The target was the UPF0102 protein SAMN04515656_102210 from Bacillota.

Target sequence: MSKKENKKKGDWGEGQALDILMGKGHCLLAKNYRCKMGEVDLITRLGDTIVFTEVKYRSGLAYGTPGQAVDYRKQRHIVNTALCYIKQKHLFQENVRFDVIELLDSKEGLVANHIENAFLMAF

Starting nanobody, numbered sequentially along the chain: QVQLVESGGGLVQAEGSLRLSCLVSGDVRNYLSVGWYRQAPGKQREFVARIFVNDETDYADSVRGRFTISKDNSKKTLYLQMGSLQPEDTAVYYCRLMGSRSYWGQGTQVTVSS

The two are predicted to dock like this:
């Protein structure tokens, strides 16, 4: 599969995830936000909350457990990237949330699993 | 579920020092920073200092060089070491955690006499 075909599939998956978020009342703030600390697929606003969403696109058979979790190292990168965004946009009064949307392309069609508050960070 | 309880406030003479504590309890999720704000009578609540989850710190210009924020994760406590205190530092000091929602403490009074 070419690099161009992988990018198209990734863009399509992010588009599906954004549609789900917008259907739940989110407003898009940024797509594929990058800073030196990493990247975040989707940044949206839902009321007083800035939501940072990682989109995981998988193909093949359905998984037995939802939320093949974003591994700890990836979570840290996403959190640090979110901090870059909050600092850059001066969003210190807002709440923050980290979500995961899993997309599974099965024989029966696209199945999505939206996991809100997917990261747990102990103080 | 998350509770913040400040302590360590009191009356202190100008040029004195004071250390505030904020005990964080409960199940903290998605937090990015914890910090201190203060509100003097008749004024809006203002930012004092914050420490981010990556340990970077940020200070208001009015306290930079005089105040030091720190935390002890094992004790779940945020600290504010305040030095060279002046009467204009008189305020109620509030602890804030920025997470899936904002959590605020009840505040602790700091009064600096001349």
């Amino acid at each position: 599969m070419s690099k161009k075909e992988n990018k198209k599939k990734g863009d399509w998956g992010e588009g599906q995830a954004l549609d789900i978020l917008m259907g739940k009342g989110h407003c898009l703030l940024a797509k594929n936000y990058r800073c030196k600390m990493g990247e975040v697929d989707l940044i949206t606003r839902l009321g007083d909350t800035i939501v940072f969403t990682e989109v995981k696109y998988r193909s093949g058979l359905a998984y037995g457990t939802p939320g093949q979790a974003v591994d700890y190292r990836k979570q840290r990168h996403i959190v640090n990237t979110a901090l870059c965004y909050i600092k850059q946009k001066h969003l210190f009064q807002e709440n923050v949330r980290f979500d995961v949307i899993e997309l599974l392309d099965s024989k029966e069609g696209l199945v999505a699993n939206h996991i809100e508050n997917a990261f747990l960070m102990a103080f | 579920q998350v509770q913040l309880v400040e302590s360590g406030g009191g009356l202190v003479q100008a040029e004195g020092s004071l250390r505030l504590s904020c005990l964080v309890s409960g199940d903290v999720r998605n937090y990015l920073s914890v910090g201190w704000y203060r509100q003097a009578p008749g004024k809006q609540r203002e930012f004092v200092a914050r420490i981010f989850v990556n340990d970077e710190t940020d200070y208001a210009d009015s306290v930079r060089g005089r105040f030091t924020i720190s935390k002890d994760n094992s004790k779940k406590t945020l600290y504010l070491q305040m030095g060279s205190l002046q009467p204009e530092d008189t305020a109620v000091y509030y602890c804030r955690l920025m997470g899936s929602r904002s959590y605020w403490g009840q505040g602790t009074q700091v009064t600096v006499s001349s």

All structures and outcomes here came from computational prediction, and none was measured in an assay.

D27F, in CDR1, left predicted affinity about the same. D27 had only grazed target L120, whereas the phenylalanine packed against it. Binder R29 also gained contact with target N117, while binder N30 traded target R97 for F119. The added hydrophobic contact brought no evident benefit, and the starting design remained the template.

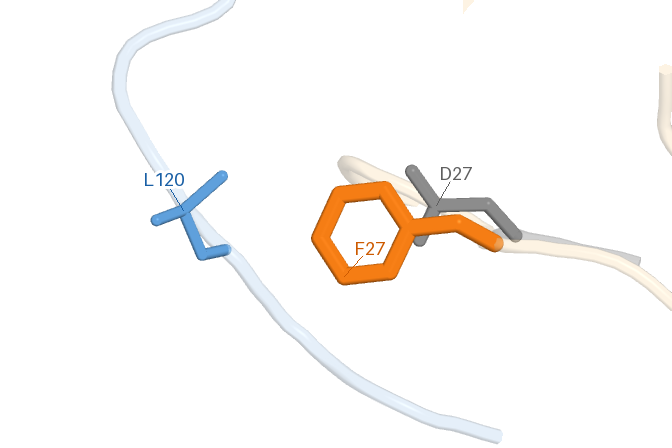
Binder D27F beside target L120, with the old side chain gray, the new one orange and target residues blue, as in all close-ups. In every panel, a dashed line is a polar contact in that particular model; the text goes by what most predictions agree on, which may be fewer bonds.

With R29K+S100P, predicted affinity rose. In CDR1, K29 kept the arginine's packing on target L120 and added backbone hydrogen bonds to target M121 and A122, and binder Y31 also paired with the M121 backbone. In CDR3, P100 gave up the serine's backbone bond to target V96 but packed on target R97 and N117. Closer pairing of CDR1 with the target's C-terminal tail may explain the gain, though neither substitution was tested alone. This mutant became the template.

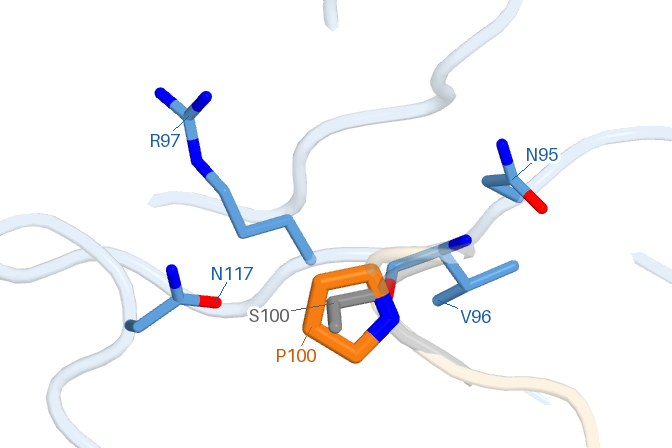
Binder S100P with target N95, V96, R97 and N117.

V28F+G99P was expected to hurt badly. In CDR1, F28 still packed on target F123 but lost the backbone bond that valine had made to it. In CDR3, P99 lay against target E94 and N95 and lost the glycine's backbone bond to target V96. Proline has no amide hydrogen and suits strand pairing poorly, but either change could have been responsible. Both were dropped.

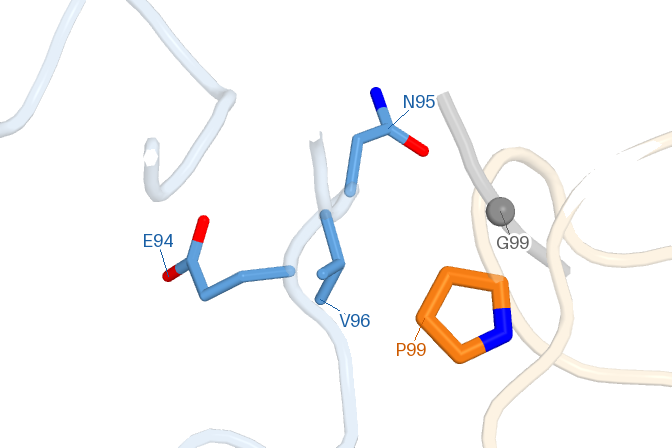
Binder G99P with target E94, N95 and V96.

Predicted affinity rose with L32I in CDR1. Leucine had packed on target L83, V96 and F98, and isoleucine kept L83 and F98, while binder framework residue K71 regained a contact with target F123. The β-branched side chain may have fitted this hydrophobic patch better or steadied the loop, although the contacts alone did not settle why. I32 entered the template.

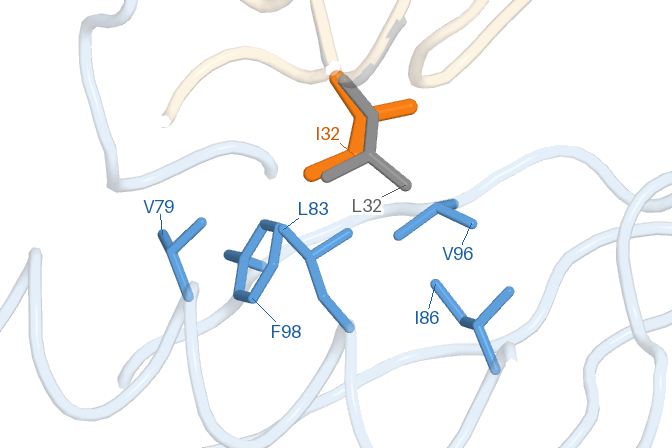
Binder L32I with target V79, L83, I86, V96 and F98.

N30L made no appreciable difference to predicted affinity. This CDR1 asparagine had hydrogen-bonded to the backbone of target F119. Leucine instead packed on target F98 and F119, and binder Y31 lost its packing on target M121. The gains and losses seemed to cancel, and N30 was retained.

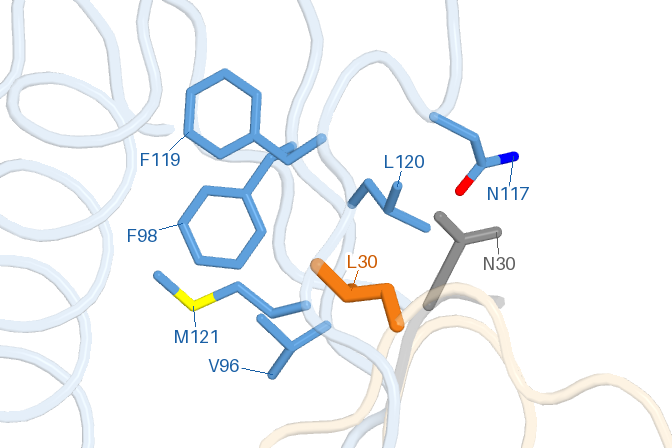
Binder N30L with target V96, F98, N117, F119, L120 and M121.

E56S+P100S also left predicted affinity essentially level. In CDR2, the salt bridge from E56 to target K87 became a hydrogen bond from serine. S100 recovered its backbone bond to target V96 in place of the proline's packing on target N117. Unless opposing effects masked each other, neither the salt bridge nor the proline was essential. The template was unchanged.

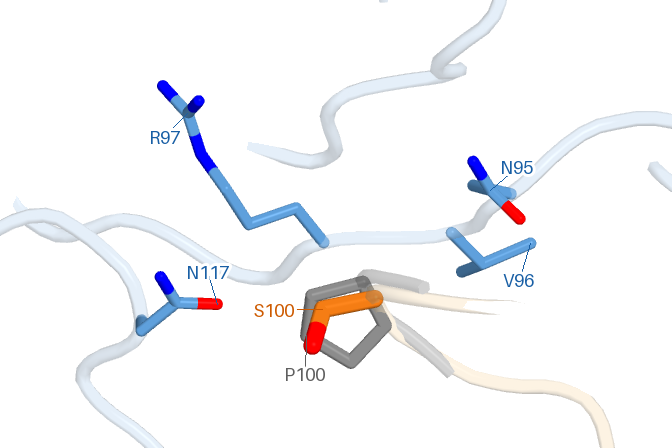
Binder P100S with target N95, V96, R97 and N117.

Predicted affinity fell sharply for G99I+R101L, both in CDR3. G99 had paired with the backbone of target V96, while R101 had only brushed target N95. The mutant could not be placed reliably on the target, so its contacts were unknown. Crowding at the close approach of G99 was a plausible cause, though R101L could have contributed. Neither was kept.

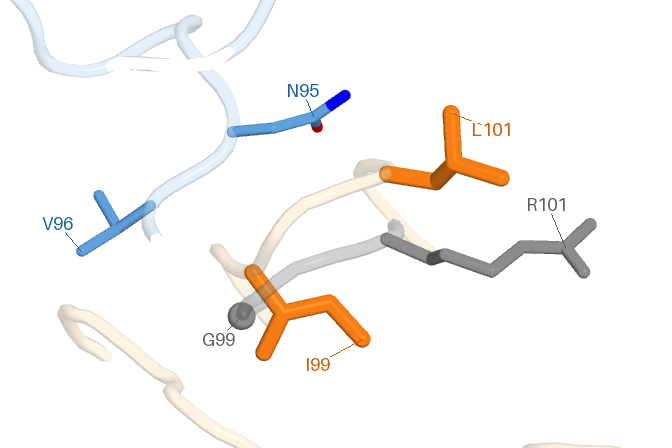
Binder G99I+R101L with target N95 and V96.

V28L+F52A was expected to hurt. L28 packed on target F123 but, like F28 earlier, lacked the backbone bond to it, and binder K29 lost its backbone bond to target M121. In CDR2, F52 had covered target L83 and K87, whereas alanine reached only L83. Looser pairing with the tail and less cover on the target helix could both have mattered. The mutant was set aside.

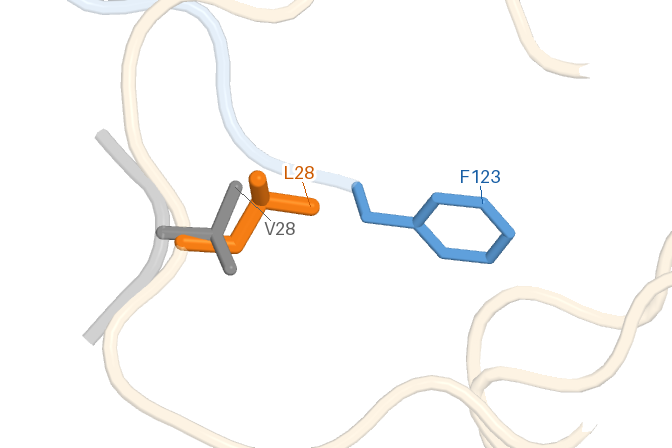
Binder V28L beside target F123.

N30L+I32P brought a large fall in predicted affinity. P32 left target L83 and packed on target I86, V96 and F98. L30 exchanged the asparagine's bond to target F119 for a backbone bond to target L120 and packing on target Q75, V79 and M121. Binder Y31 lost its backbone bond to target M121, and binder V28 its packing on target F123. Since N30L alone had been neutral, the proline, by itself or with L30, probably distorted CDR1. The template stood.

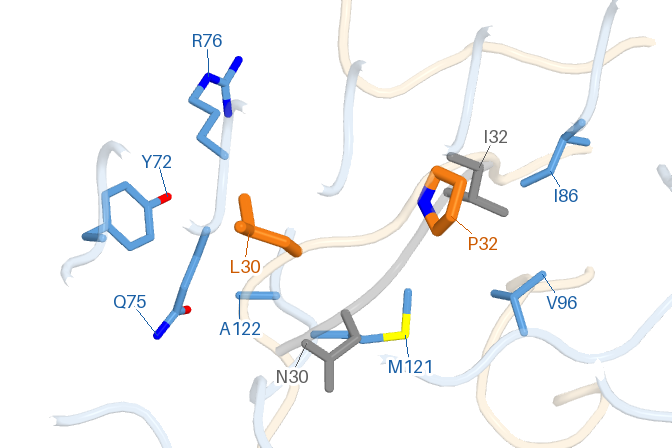
Binder N30L+I32P, with the old binder laid onto the new pose, near target Y72, Q75, R76, I86, V96, M121 and A122.

Y31L+I32L was expected to hurt severely. Y31 had packed across target M121, A122 and F123 and bonded to the M121 backbone, but leucine kept only the F123 contact. Binder V28 and K29 lost contacts with the tail as well. L32 regained target V96, yet reversed an earlier favorable substitution. That reversal likely explained part of the fall, and loss of the broad aromatic ring the rest. Both were discarded.

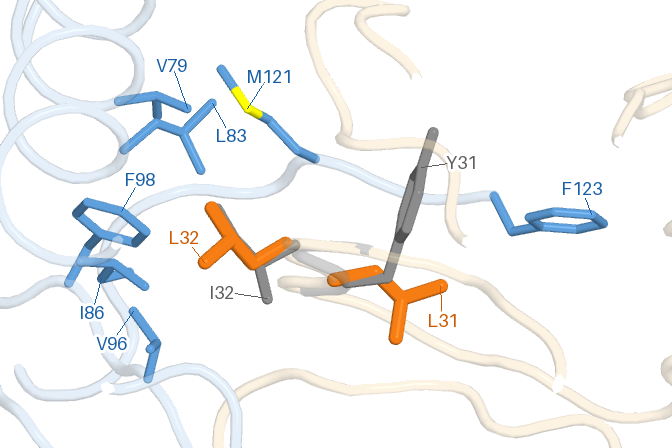
Binder Y31L+I32L with target V79, L83, I86, V96, F98, M121 and F123.

For G99R, predicted affinity fell steeply. The glycine had paired with the backbone of target V96, and with arginine there the model found no dependable binding arrangement. This single substitution showed that changing position 99 was enough to cause a large predicted loss. Together with the proline and isoleucine mutants, it suggested a need for glycine's small size or backbone freedom. G99 stayed.

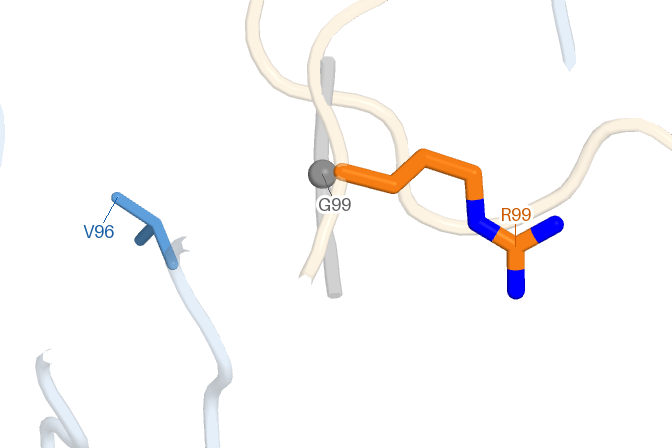
Binder G99R, laid onto the earlier design's pose, beside target V96.

Predicted affinity dropped a long way with F52R+R96F. R52 still packed on target L83 but put a positive charge near target K87, and the salt bridge from binder E56 to that lysine disappeared. In CDR3, R96 had hydrogen-bonded to the backbones of target F92 and Q93, whereas phenylalanine could only rest against Q93. Charge repulsion and lost hydrogen bonds were both plausible causes, and neither substitution was carried forward.

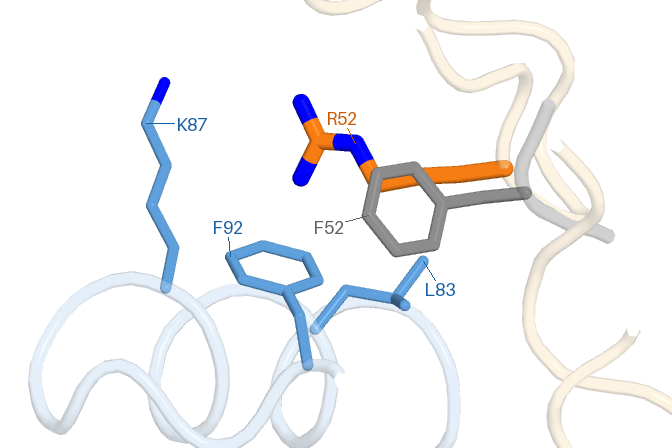
Binder F52R with target L83, K87 and F92.

K29V had little effect on predicted affinity. Lysine had packed on target L120 and bonded to the backbone of target M121, while valine barely reached L120, M121 and A122. The contacts did not explain this tolerance, which suggested that a long, positive side chain was optional here. The template kept K29.

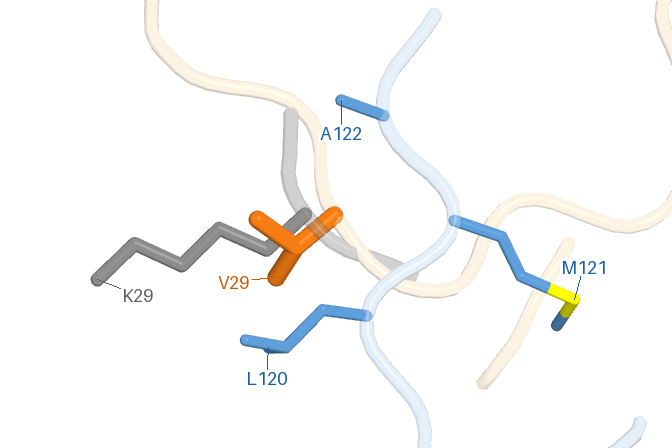
Binder K29V with target L120, M121 and A122.

Y31I+P100S was expected to hurt greatly. I31 made only glancing contact with target M121 and F123, losing the tyrosine's packing and backbone bond. As with L31, binder V28 lost its packing on target F123 and binder K29 its bond to target M121. S100 again paired with target V96, a change tolerated earlier alongside E56S, so Y31I was the likelier cause. The mutant was not retained.

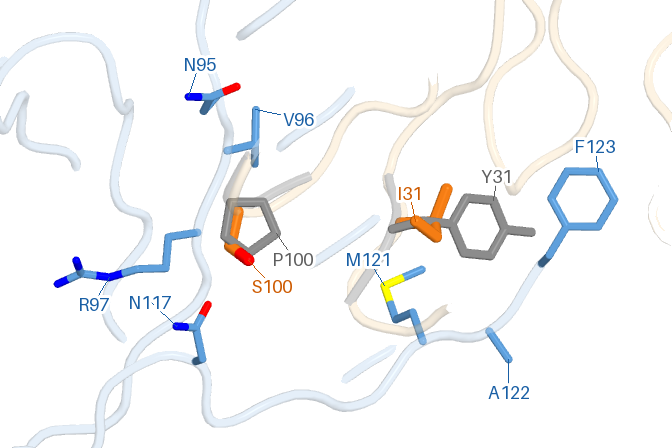
Binder Y31I+P100S with target N95, V96, R97, N117, M121, A122 and F123.

With Y31R+G99Y, predicted affinity fell heavily. The substitutions replaced the tyrosine lying along target M121 to F123 and the glycine paired with target V96. No trustworthy complex emerged, so new contacts could not be assigned. The result agreed with earlier mutants at both positions without separating their effects, and the template was left as it was.

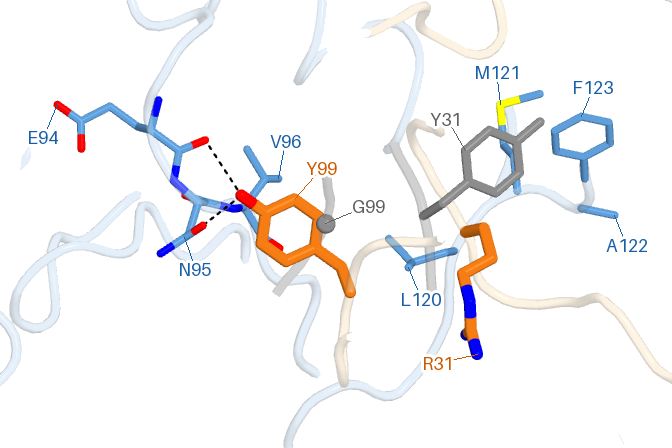
Binder Y31R+G99Y with target E94, N95, V96, L120, M121, A122 and F123.

F52Y+M98I was expected to help. Y52 preserved the ring's packing on target L83 and K87. In CDR3, M98 had packed on target N95 and V96, whereas isoleucine only skimmed target F92, E94 and N95. Nearby, binder R96 gained a hydrogen bond to target Q93, and binder P100 packed on target R97. The shorter, branched residue may have let CDR3 settle better, but the gain could not be assigned to either substitution. Both joined the template.

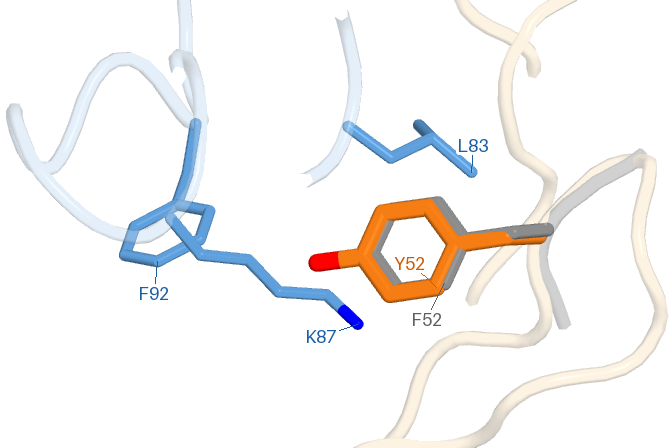
Binder F52Y with target L83, K87 and F92.

That mutant was the best design overall. It carried R29K+L32I+F52Y+M98I+S100P, its interface was modelled with confidence, and its predicted affinity was far above that of the starting nanobody.

Final sequence: QVQLVESGGGLVQAEGSLRLSCLVSGDVKNYISVGWYRQAPGKQREFVARIYVNDETDYADSVRGRFTISKDNSKKTLYLQMGSLQPEDTAVYYCRLIGPRSYWGQGTQVTVSS

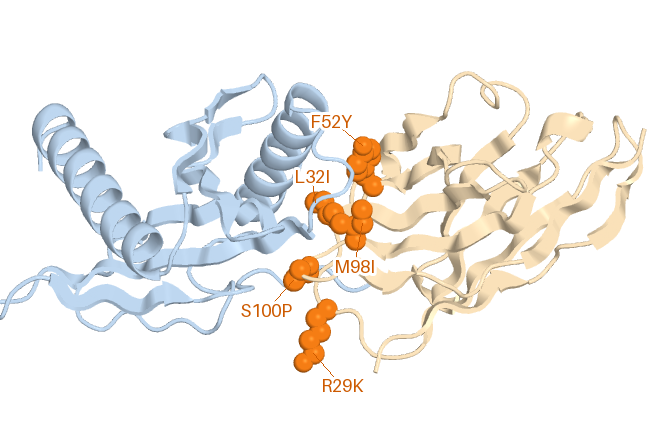
The whole final complex, with the target pale blue, the binder pale orange and side chains that differ from the start shown as orange spheres.

Taken together, the predictions favored a binder that paired with exposed target backbone and covered the hydrophobic surface beside it. Along the target's M121 to F123 tail, they favored the aromatic Y31 and the compact V28 in CDR1, with binder V24, V34 and L97 also packing on F123. At the patch formed by target L83, V96 and F98, isoleucine was preferred to leucine at binder position 32. Over target L83 and K87, an aromatic ring suited binder position 52. In CDR3, the predictions favored glycine at 99 against the target V96 backbone, and a hydrogen-bond donor such as R96 near target Q93. Binder positions 27, 29, 30, 56 and 100 appeared more forgiving.

The predictions argued most directly against replacing binder G99. On evidence from combined substitutions, they also disfavored non-aromatic residues at binder 31, larger residues at 28, proline at 32, and either alanine or a positive charge at 52, next to target K87.